The site on TrbM, a protein from Gammaproteobacteria, posed a problem of mixed chemistry. Helices bearing nonpolar side chains lay beside loops with acidic residues and exposed backbone. Covering such a surface strips water from oily and polar groups alike, and the polar ones then need new partners. The binder was a 126-residue nanobody, numbered here sequentially along its chain rather than by an antibody scheme. Every structure and binding outcome below was computed, and none was measured.

The target sequence: MKKTLLSTAFLCITASVSVPAQADNACKVVICLFGKMTGTSGGAGCHSAEKQFFSLNAFKKREHFNPAKTFALRQAFLGECIEADPATVSQVLSQFGRIRG

The starting nanobody: QVQLVESGGGLVQAGDSLRLSCAASGRTISTDNMGWFRQALGKEREFVAVIIARGGRIYYTDSVKGRFTISRDNAKNTVYLQMNSLKPEDTAVYYCARLNIFARGGISPGPESVYWGQGTQVTVSS

Modelled complex:
Amino acid sequence: MKKTLLSTAFLCITASVSVPAQADNACKVVICLFGKMTGTSGGAGCHSAEKQFFSLNAFKKREHFNPAKTFALRQAFLGECIEADPATVSQVLSQFGRIRG
Amino acid sequence: QVQLVESGGGLVQAGDSLRLSCAASGRTISTDNMGWFRQALGKEREFVAVIIARGGRIYYTDSVKGRFTISRDNAKNTVYLQMNSLKPEDTAVYYCARLNIFARGGISPGPESVYWGQGTQVTVSS
Repeated sequence: MKKTLLSTAFLCITASVSVPAQADNACKVVICLFGKMTGTSGGAGCHSAEKQFFSLNAFKKREHFNPAKTFALRQAFLGECIEADPATVSQVLSQFGRIRG
Repeated sequence: QVQLVESGGGLVQAGDSLRLSCAASGRTISTDNMGWFRQALGKEREFVAVIIARGGRIYYTDSVKGRFTISRDNAKNTVYLQMNSLKPEDTAVYYCARLNIFARGGISPGPESVYWGQGTQVTVSS
């Protein structure tokens, strides 16, 4: 009876499942936000990418917005775009990484 | 200093196809990140398609996915945008661009992060 020690191997800790769609989304966000920052691209085709990025918000206890953790979340997200120039990602994060979405 | 010249625009009917070409000179673009952008009258310029030199990955804005195809012909130093199933909403000036926003040998983007062509008008009538 006592098989409660079901190793959760079936649970398949999916933490390492980096789907290509996730990486594709991050690179779209880099394209869109860099354009927004420089005034060179944007528009309706970028609304979903911007919404995804700005939906990444972290909060302190009792729902106080946490800019530093928000920056870390967004940095991790943009880091999934391995093709992006680190300087470009840094510029995007400098402008948009701490702003409550 | 790259010079980018777009061609292939014109007036077409909804449902038609067009192929835009972007001929580059002054620089070989085989190792460059290249893209197509468009600007409709009274609207912001928006990204349409990007092809990354490293890995050859391609990204499309949502409204054109499945209808448009970006490609590169390195022998001709040319980037193409095949536009199928055109809609009136696709009416815009289309710009070819060289993008310095993606890694290329570890060199950071300079003050000119995007180099633009002159643009070609695409008009889709209903």

Each mutant was made from the incumbent, meaning the best design up to that point.

Versus the starting design, A103K was predicted to bind better, and it became the incumbent. The start had no reliable placement on the target. In the mutant, Lys103 in the binder's CDR3 hydrogen-bonded to the backbone of target Ile82, paired main chains with Glu83, and rested against Ala84 and Pro86. A positive charge plausibly suited this acidic loop, although the lysine formed no salt bridge.

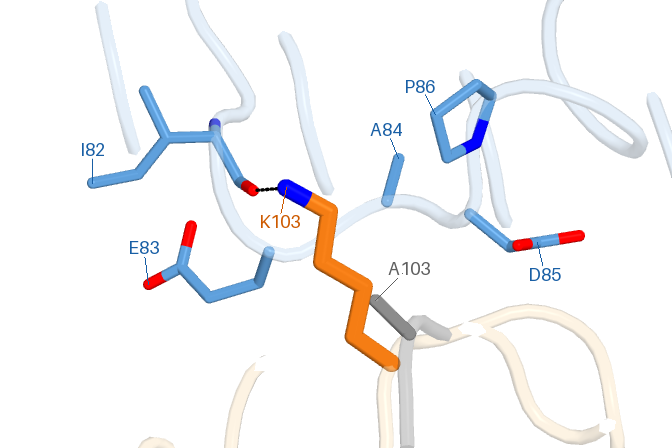
A103K, with the old side chain in gray, the new one in orange, and target residues Ile82 to Pro86 in blue. These views use one predicted model apiece and draw its polar contacts as dashes; the text follows the consensus of the predictions, so the two can differ.

The model said that Y59F with F102V greatly weakened the interface, and the pair was dropped. In the incumbent, Tyr59 of CDR2 lay against target Asp24, Cys27 and Ile31, while Phe102 of CDR3 covered target Ile31, Glu83 and Ala84. The mutant could not be placed with confidence. Either the missing hydroxyl or the missing ring could have been responsible.

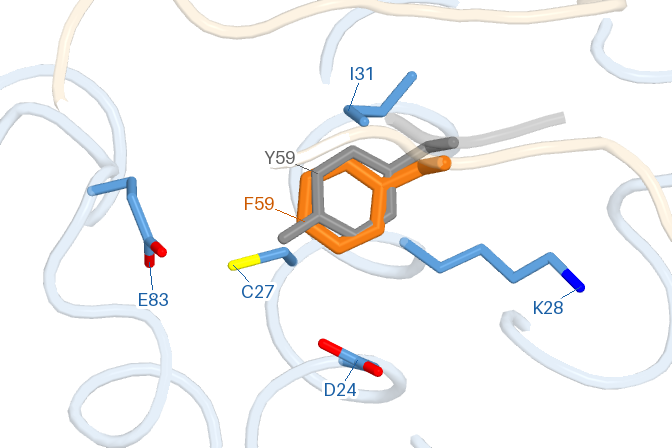
Y59F beside target Asp24, Cys27, Lys28, Ile31 and Glu83.

Predicted affinity improved after E112P, and the edit was kept. Glu112 in CDR3 had no lasting contact, whereas the proline settled against target Phe34, Ala87, Thr88 and Gln91. A compact, uncharged ring probably suited this helical surface better than a carboxylate. Binder Ile101 also gained a backbone hydrogen bond to target Thr88, while binder Tyr60 lost one to target Lys28 and binder Lys103 left target Pro86.

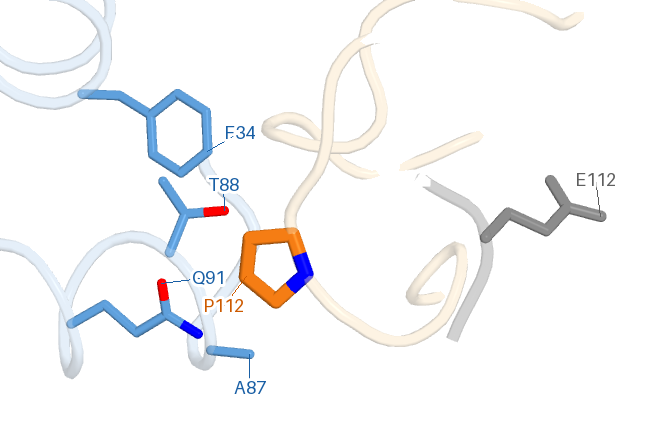
E112P near target Phe34, Ala87, Thr88 and Gln91, with the old binder laid onto the new pose.

The computed guess was that K103H weakened binding, so lysine stayed. The binder's histidine preserved the main-chain pairing with target Glu83, but bonded to the backbone of Ala84 instead of Ile82 and leaned on Asp85 instead of Glu83 and Ala84. Being shorter and mostly neutral, it may have matched the acidic loop less well.

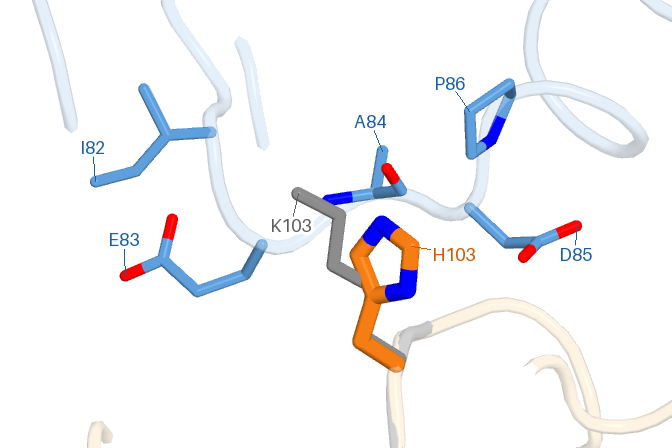
K103H alongside target residues Ile82 to Pro86.

I52N with F102G was expected to weaken binding severely, and neither edit was retained. Ile52 in CDR2 had leaned on target Glu83, which binder Phe102 also touched, and the mutant had no convincing bound arrangement. Both edits removed nonpolar surface, and glycine may also have loosened CDR3, but their effects could not be separated.

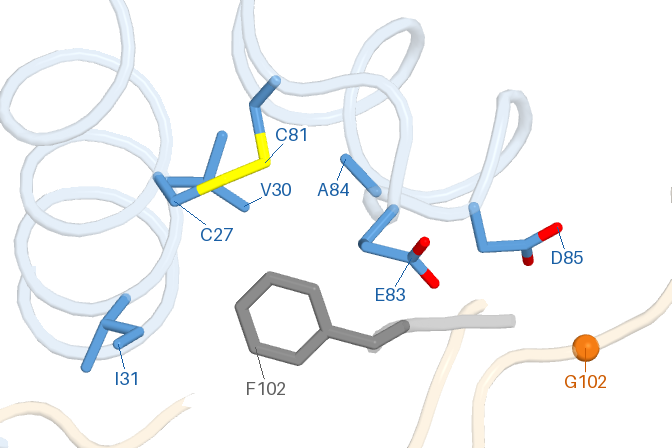
F102G laid onto the earlier design's pose, among target residues including Cys27, Ile31, Cys81 and Glu83.

Under the I101N edit, the modelled interaction was strongly disfavoured, and the incumbent stood. Ile101 in CDR3 had nestled against target Phe34 and Thr88 while its backbone hydrogen-bonded to Asp85 and Thr88. Asparagine offered the same backbone groups, yet no dependable pose remained. The nonpolar side chain therefore seemed necessary to seat this stretch of the loop.

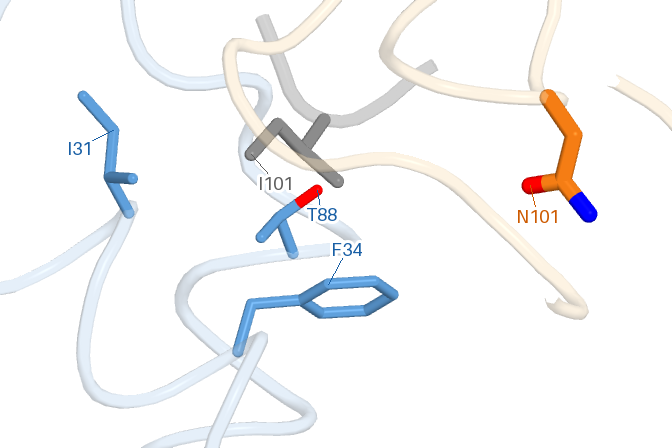
I101N laid onto the earlier design's pose, with target Ile31, Phe34 and Thr88.

Versus the incumbent, R57A with I58T bound better in the prediction, and both edits were carried forward. Arg57 in CDR2 had only grazed target Ala23 and Cys27, and Ala57 held no steady contact. Neither did binder position 58, before or after. The backbone hydrogen bond from binder Tyr60 to target Lys28 returned, hinting that CDR2 had resettled, but the contacts credited neither edit individually.

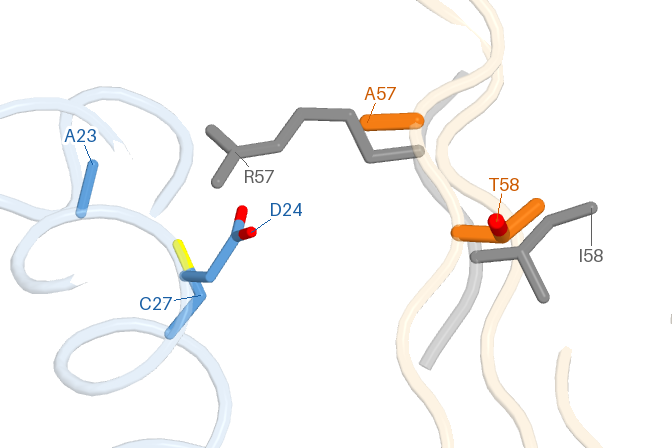
R57A and I58T near target Ala23, Asp24 and Cys27.

According to the model, R54L with F102L weakened the interface drastically, and the mutant was set aside. Arg54 in CDR2 had formed a salt bridge with target Glu83, and binder Phe102 had spanned target Ile31, Glu83 and Ala84. With the charge and the ring both gone, the placement became uncertain. Every mutant that replaced Phe102 had now fared very badly, though always with a second edit present.

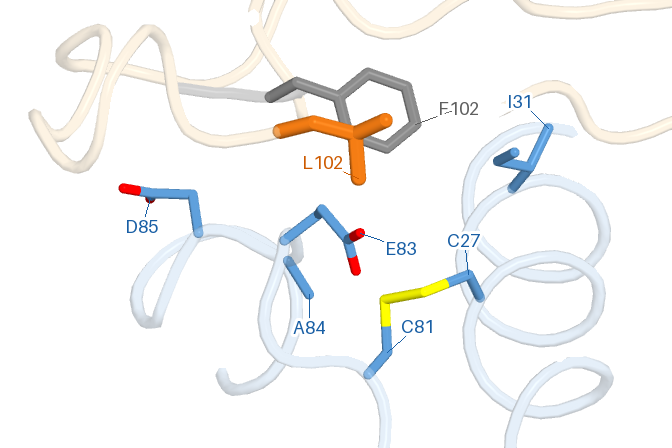
F102L among target Cys27, Ile31, Cys81 and Glu83 to Asp85.

Computed affinity was reduced after S108D, so serine remained. Ser108 in CDR3 had hydrogen-bonded to target Asp85, and the edit put a second carboxylate near that acid. Repulsion was the likely cost, and a new contact between binder Thr61 and target Gly45 did not make up for it.

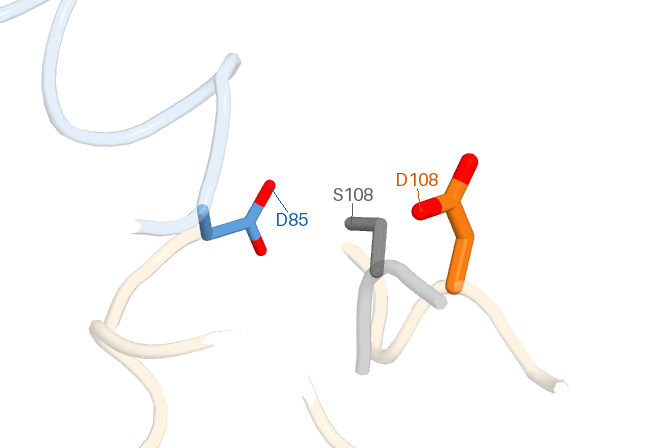
S108D next to target Asp85.

The model's guess was that G105P strengthened binding, and this mutant took over as incumbent. Neither residue at this CDR3 position engaged the target, so proline may have acted by restricting the loop's shape. Binder Phe102 gained contacts with target Cys27 and Cys81, and binder Lys65 formed a salt bridge with target Asp24. In exchange, binder Ser108 and Pro109 let go of target Asp85, and binder Tyr60 again lost its bond to target Lys28.

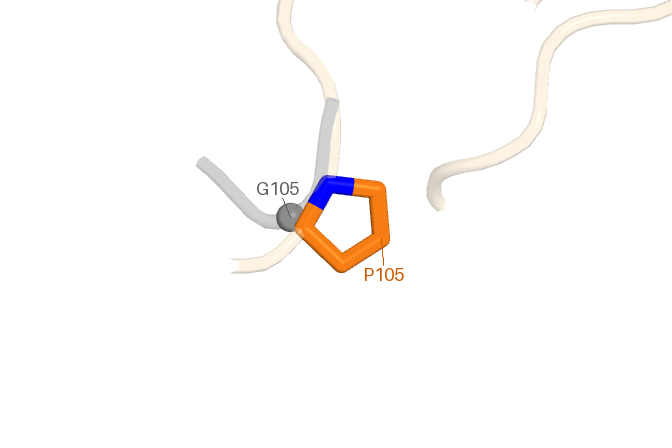
G105P, with no target residue close enough to be drawn.

A57R with S113F was expected to weaken binding and was not adopted. The binder's restored Arg57 formed a salt bridge with target Asp24 while binder Lys65 lost its own, so one ion pair merely replaced another. Binder position 113 only brushed target Phe34, whether as serine or phenylalanine. The backbone bond from binder Ile101 to target Thr88 also disappeared, which may have contributed.

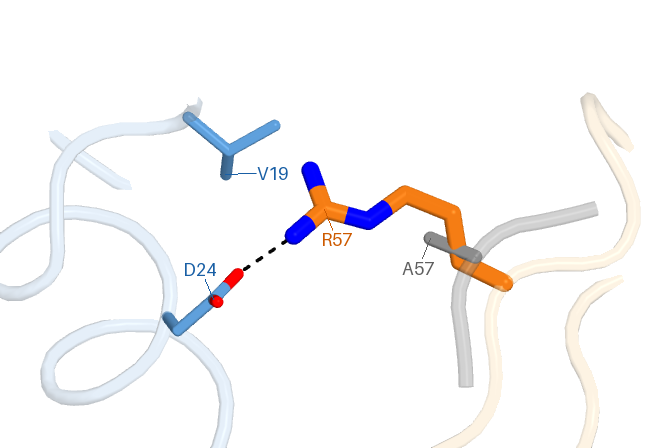
A57R near target Val19 and Asp24.

With I107V, the predicted interaction was essentially unaffected, and the incumbent was retained. Neither side chain at this CDR3 position made sustained contact, which fitted the small effect of removing a methyl group. Binder Tyr60 regained its bond to target Lys28, while binder Lys65 lost its bridge to target Asp24.

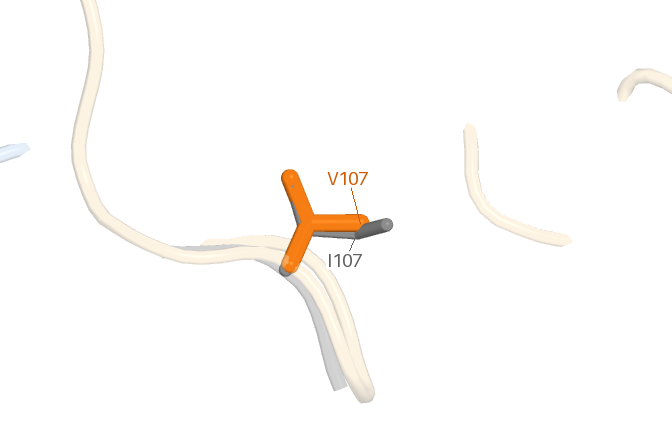
I107V, with no target residue near enough to appear.

Against the incumbent, G110I was predicted to bind worse, and glycine was kept. The backbone of Gly110 in CDR3 had hydrogen-bonded to target Asp85, whereas isoleucine only skimmed Asp85 and Ala87. Binder Phe102 and Pro109 lost contact with target Cys81 and Pro86 respectively, although binder Phe47 reached target Cys32. A branched side chain probably disturbed a turn that glycine made easily.

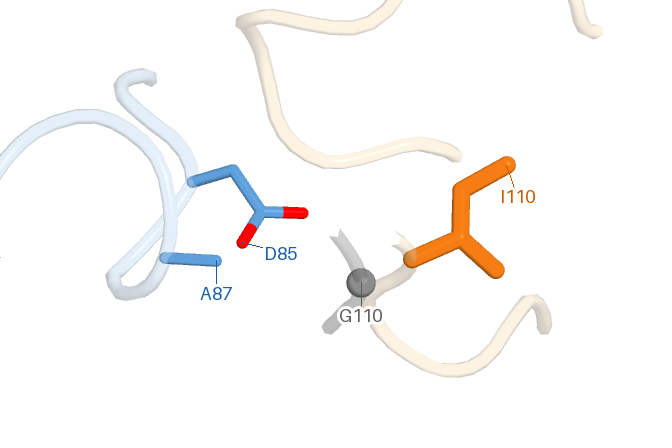
G110I beside target Asp85 and Ala87.

The model said that T28S with A57R left the interface about as strong as before, so the pair was not taken up. Position 28 in the binder's CDR1 had no regular partner in either form. This time binder Arg57 lay against target Glu83 and formed a salt bridge with it, a gain perhaps cancelled by the loss of the bridge from binder Lys65 to target Asp24.

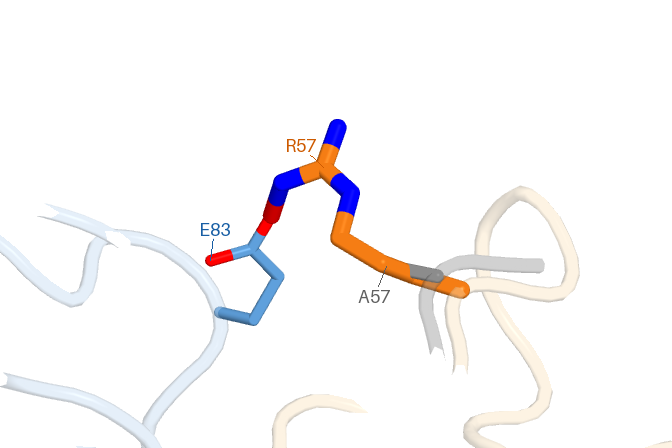
A57R with target Glu83.

Predicted affinity after A57R with S108P was about unchanged, and the incumbent stayed. Binder Ser108 no longer had a stable contact, and proline made none. Binder Arg57 again bridged to target Glu83, now with nothing lost elsewhere. The ion pair may have earned little more than it cost to pull both charges from water.

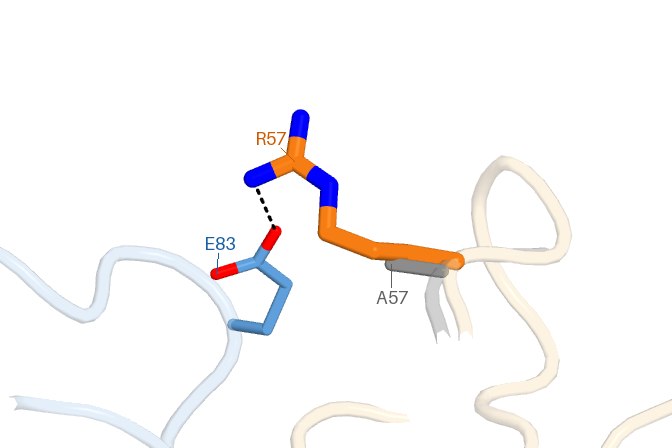
A57R shown beside target Glu83.

The prediction was that P112T weakened binding, so proline remained. The binder's threonine still touched target Phe34 and replaced the packing against Thr88 and Gln91 with hydrogen bonds. However, binder Ile101 lost its backbone bond to target Thr88, and binder Lys65 its bridge to target Asp24. Proline's shape and rigidity apparently mattered more than added polar contacts.

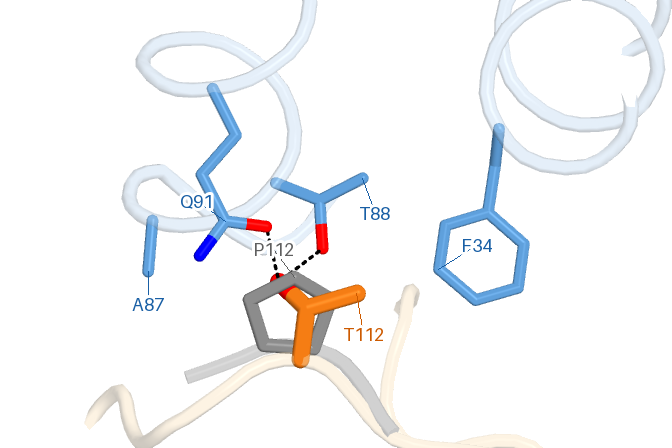
P112T facing target Phe34, Ala87, Thr88 and Gln91.

T28S with Y59V was expected to improve binding, and both edits entered the incumbent. Binder Tyr59 had touched target Asp24, Cys27 and Ile31, while valine kept Ile31 and shifted to Ala23 and Lys28. Binder Phe47 gained target Cys32 and Cys46, although binder Lys65 lost its salt bridge. The smaller side chain may have let the framework approach more closely. Binder Ser28 still had no consistent contact, making Y59V the likelier cause, but that edit was never tested alone.

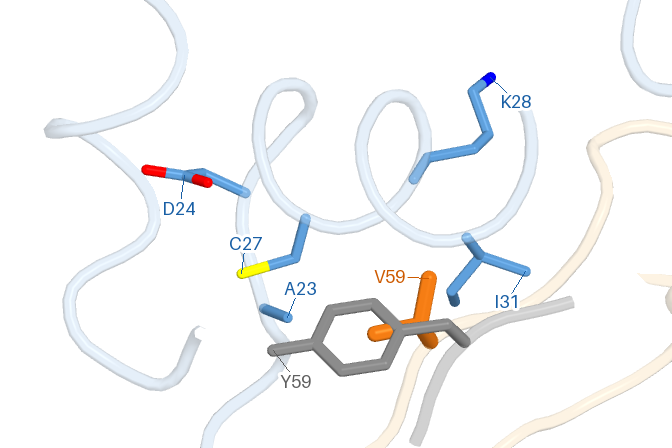
Y59V among target Ala23, Asp24, Cys27, Lys28 and Ile31.

Under I101Q with K103I, the modelled interaction was heavily disfavoured, and the pair was discarded. Binder Ile101 had fitted against target Ile31, Phe34 and Thr88, and binder Lys103 had run along target Ile82, Glu83, Ala84 and Pro86. No trustworthy pose survived. The result echoed I101N, another polar amide at that position, though losing the lysine could also have hurt.

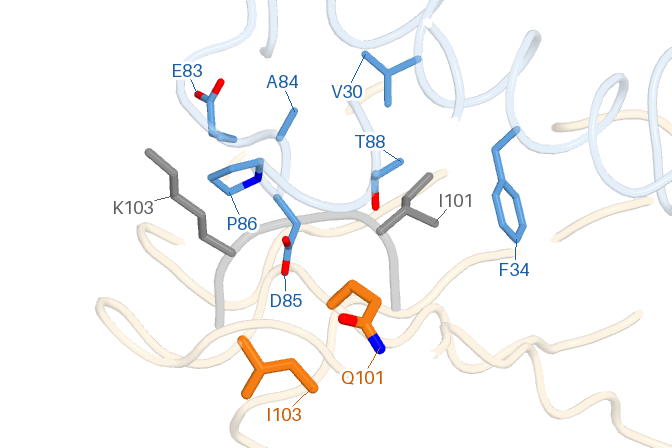
I101Q and K103I laid onto the earlier design's pose, with target Val30, Phe34, Glu83 to Pro86 and Thr88.

The best design overall carried T28S, R57A, I58T, Y59V, A103K, G105P and E112P. It was predicted to bind far better than the start, with a confidently modelled interface.

Its sequence: QVQLVESGGGLVQAGDSLRLSCAASGRSISTDNMGWFRQALGKEREFVAVIIARGGATVYTDSVKGRFTISRDNAKNTVYLQMNSLKPEDTAVYYCARLNIFKRPGISPGPPSVYWGQGTQVTVSS

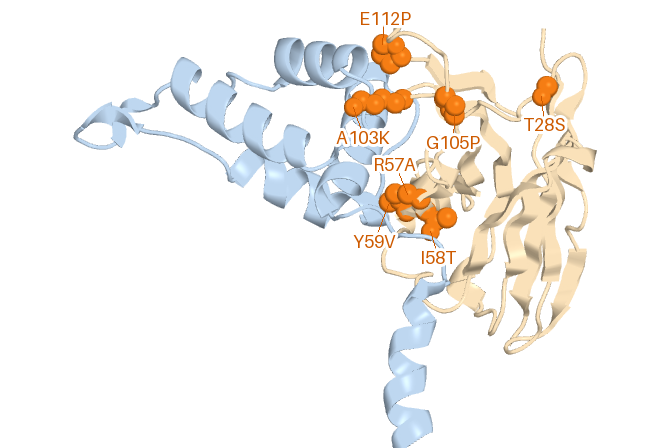
The whole final complex, with the target in pale blue, the binder in pale orange, and side chains that differ from the start as orange spheres.

The predictions favoured a binder whose CDR3 joined the target's nonpolar helical patch to its acidic loop. That meant a branched hydrophobe at binder position 101, against target Ile31, Phe34 and Thr88, and probably an aromatic ring at 102, reaching from target Cys27 and Ile31 to Cys81, Glu83 and Ala84. Lysine was preferred at binder 103, and the main chains of 101 and 103 paired with target Asp85 and Glu83. Prolines at binder 105 and 112 and glycine at 110 appeared to support the loop's shape, with Pro112 also covering target Phe34, Thr88 and Gln91.

Around that core, the favoured design placed binder Phe47, Val50 and a compact Val59 on target Ile31, and binder Leu99 and Val114 on target Phe34. Binder Thr58 paired its backbone with target Ala21 and Ala23. Framework residues Glu44 to Glu46 hydrogen-bonded to the target backbone between Thr40 and Gly45, and binder Asp62 bridged to target Lys28.

On the binder, the predictions argued against polar amides at 101, histidine at 103, an acid at 108 near target Asp85, bulk at 110, and glutamate or threonine at 112. Shrinking Phe102 also looked hazardous, on evidence from paired edits only. Mutants that added salt bridges from binder position 57 brought no predicted gain, so nonpolar fit and backbone pairing seemed the better things to protect.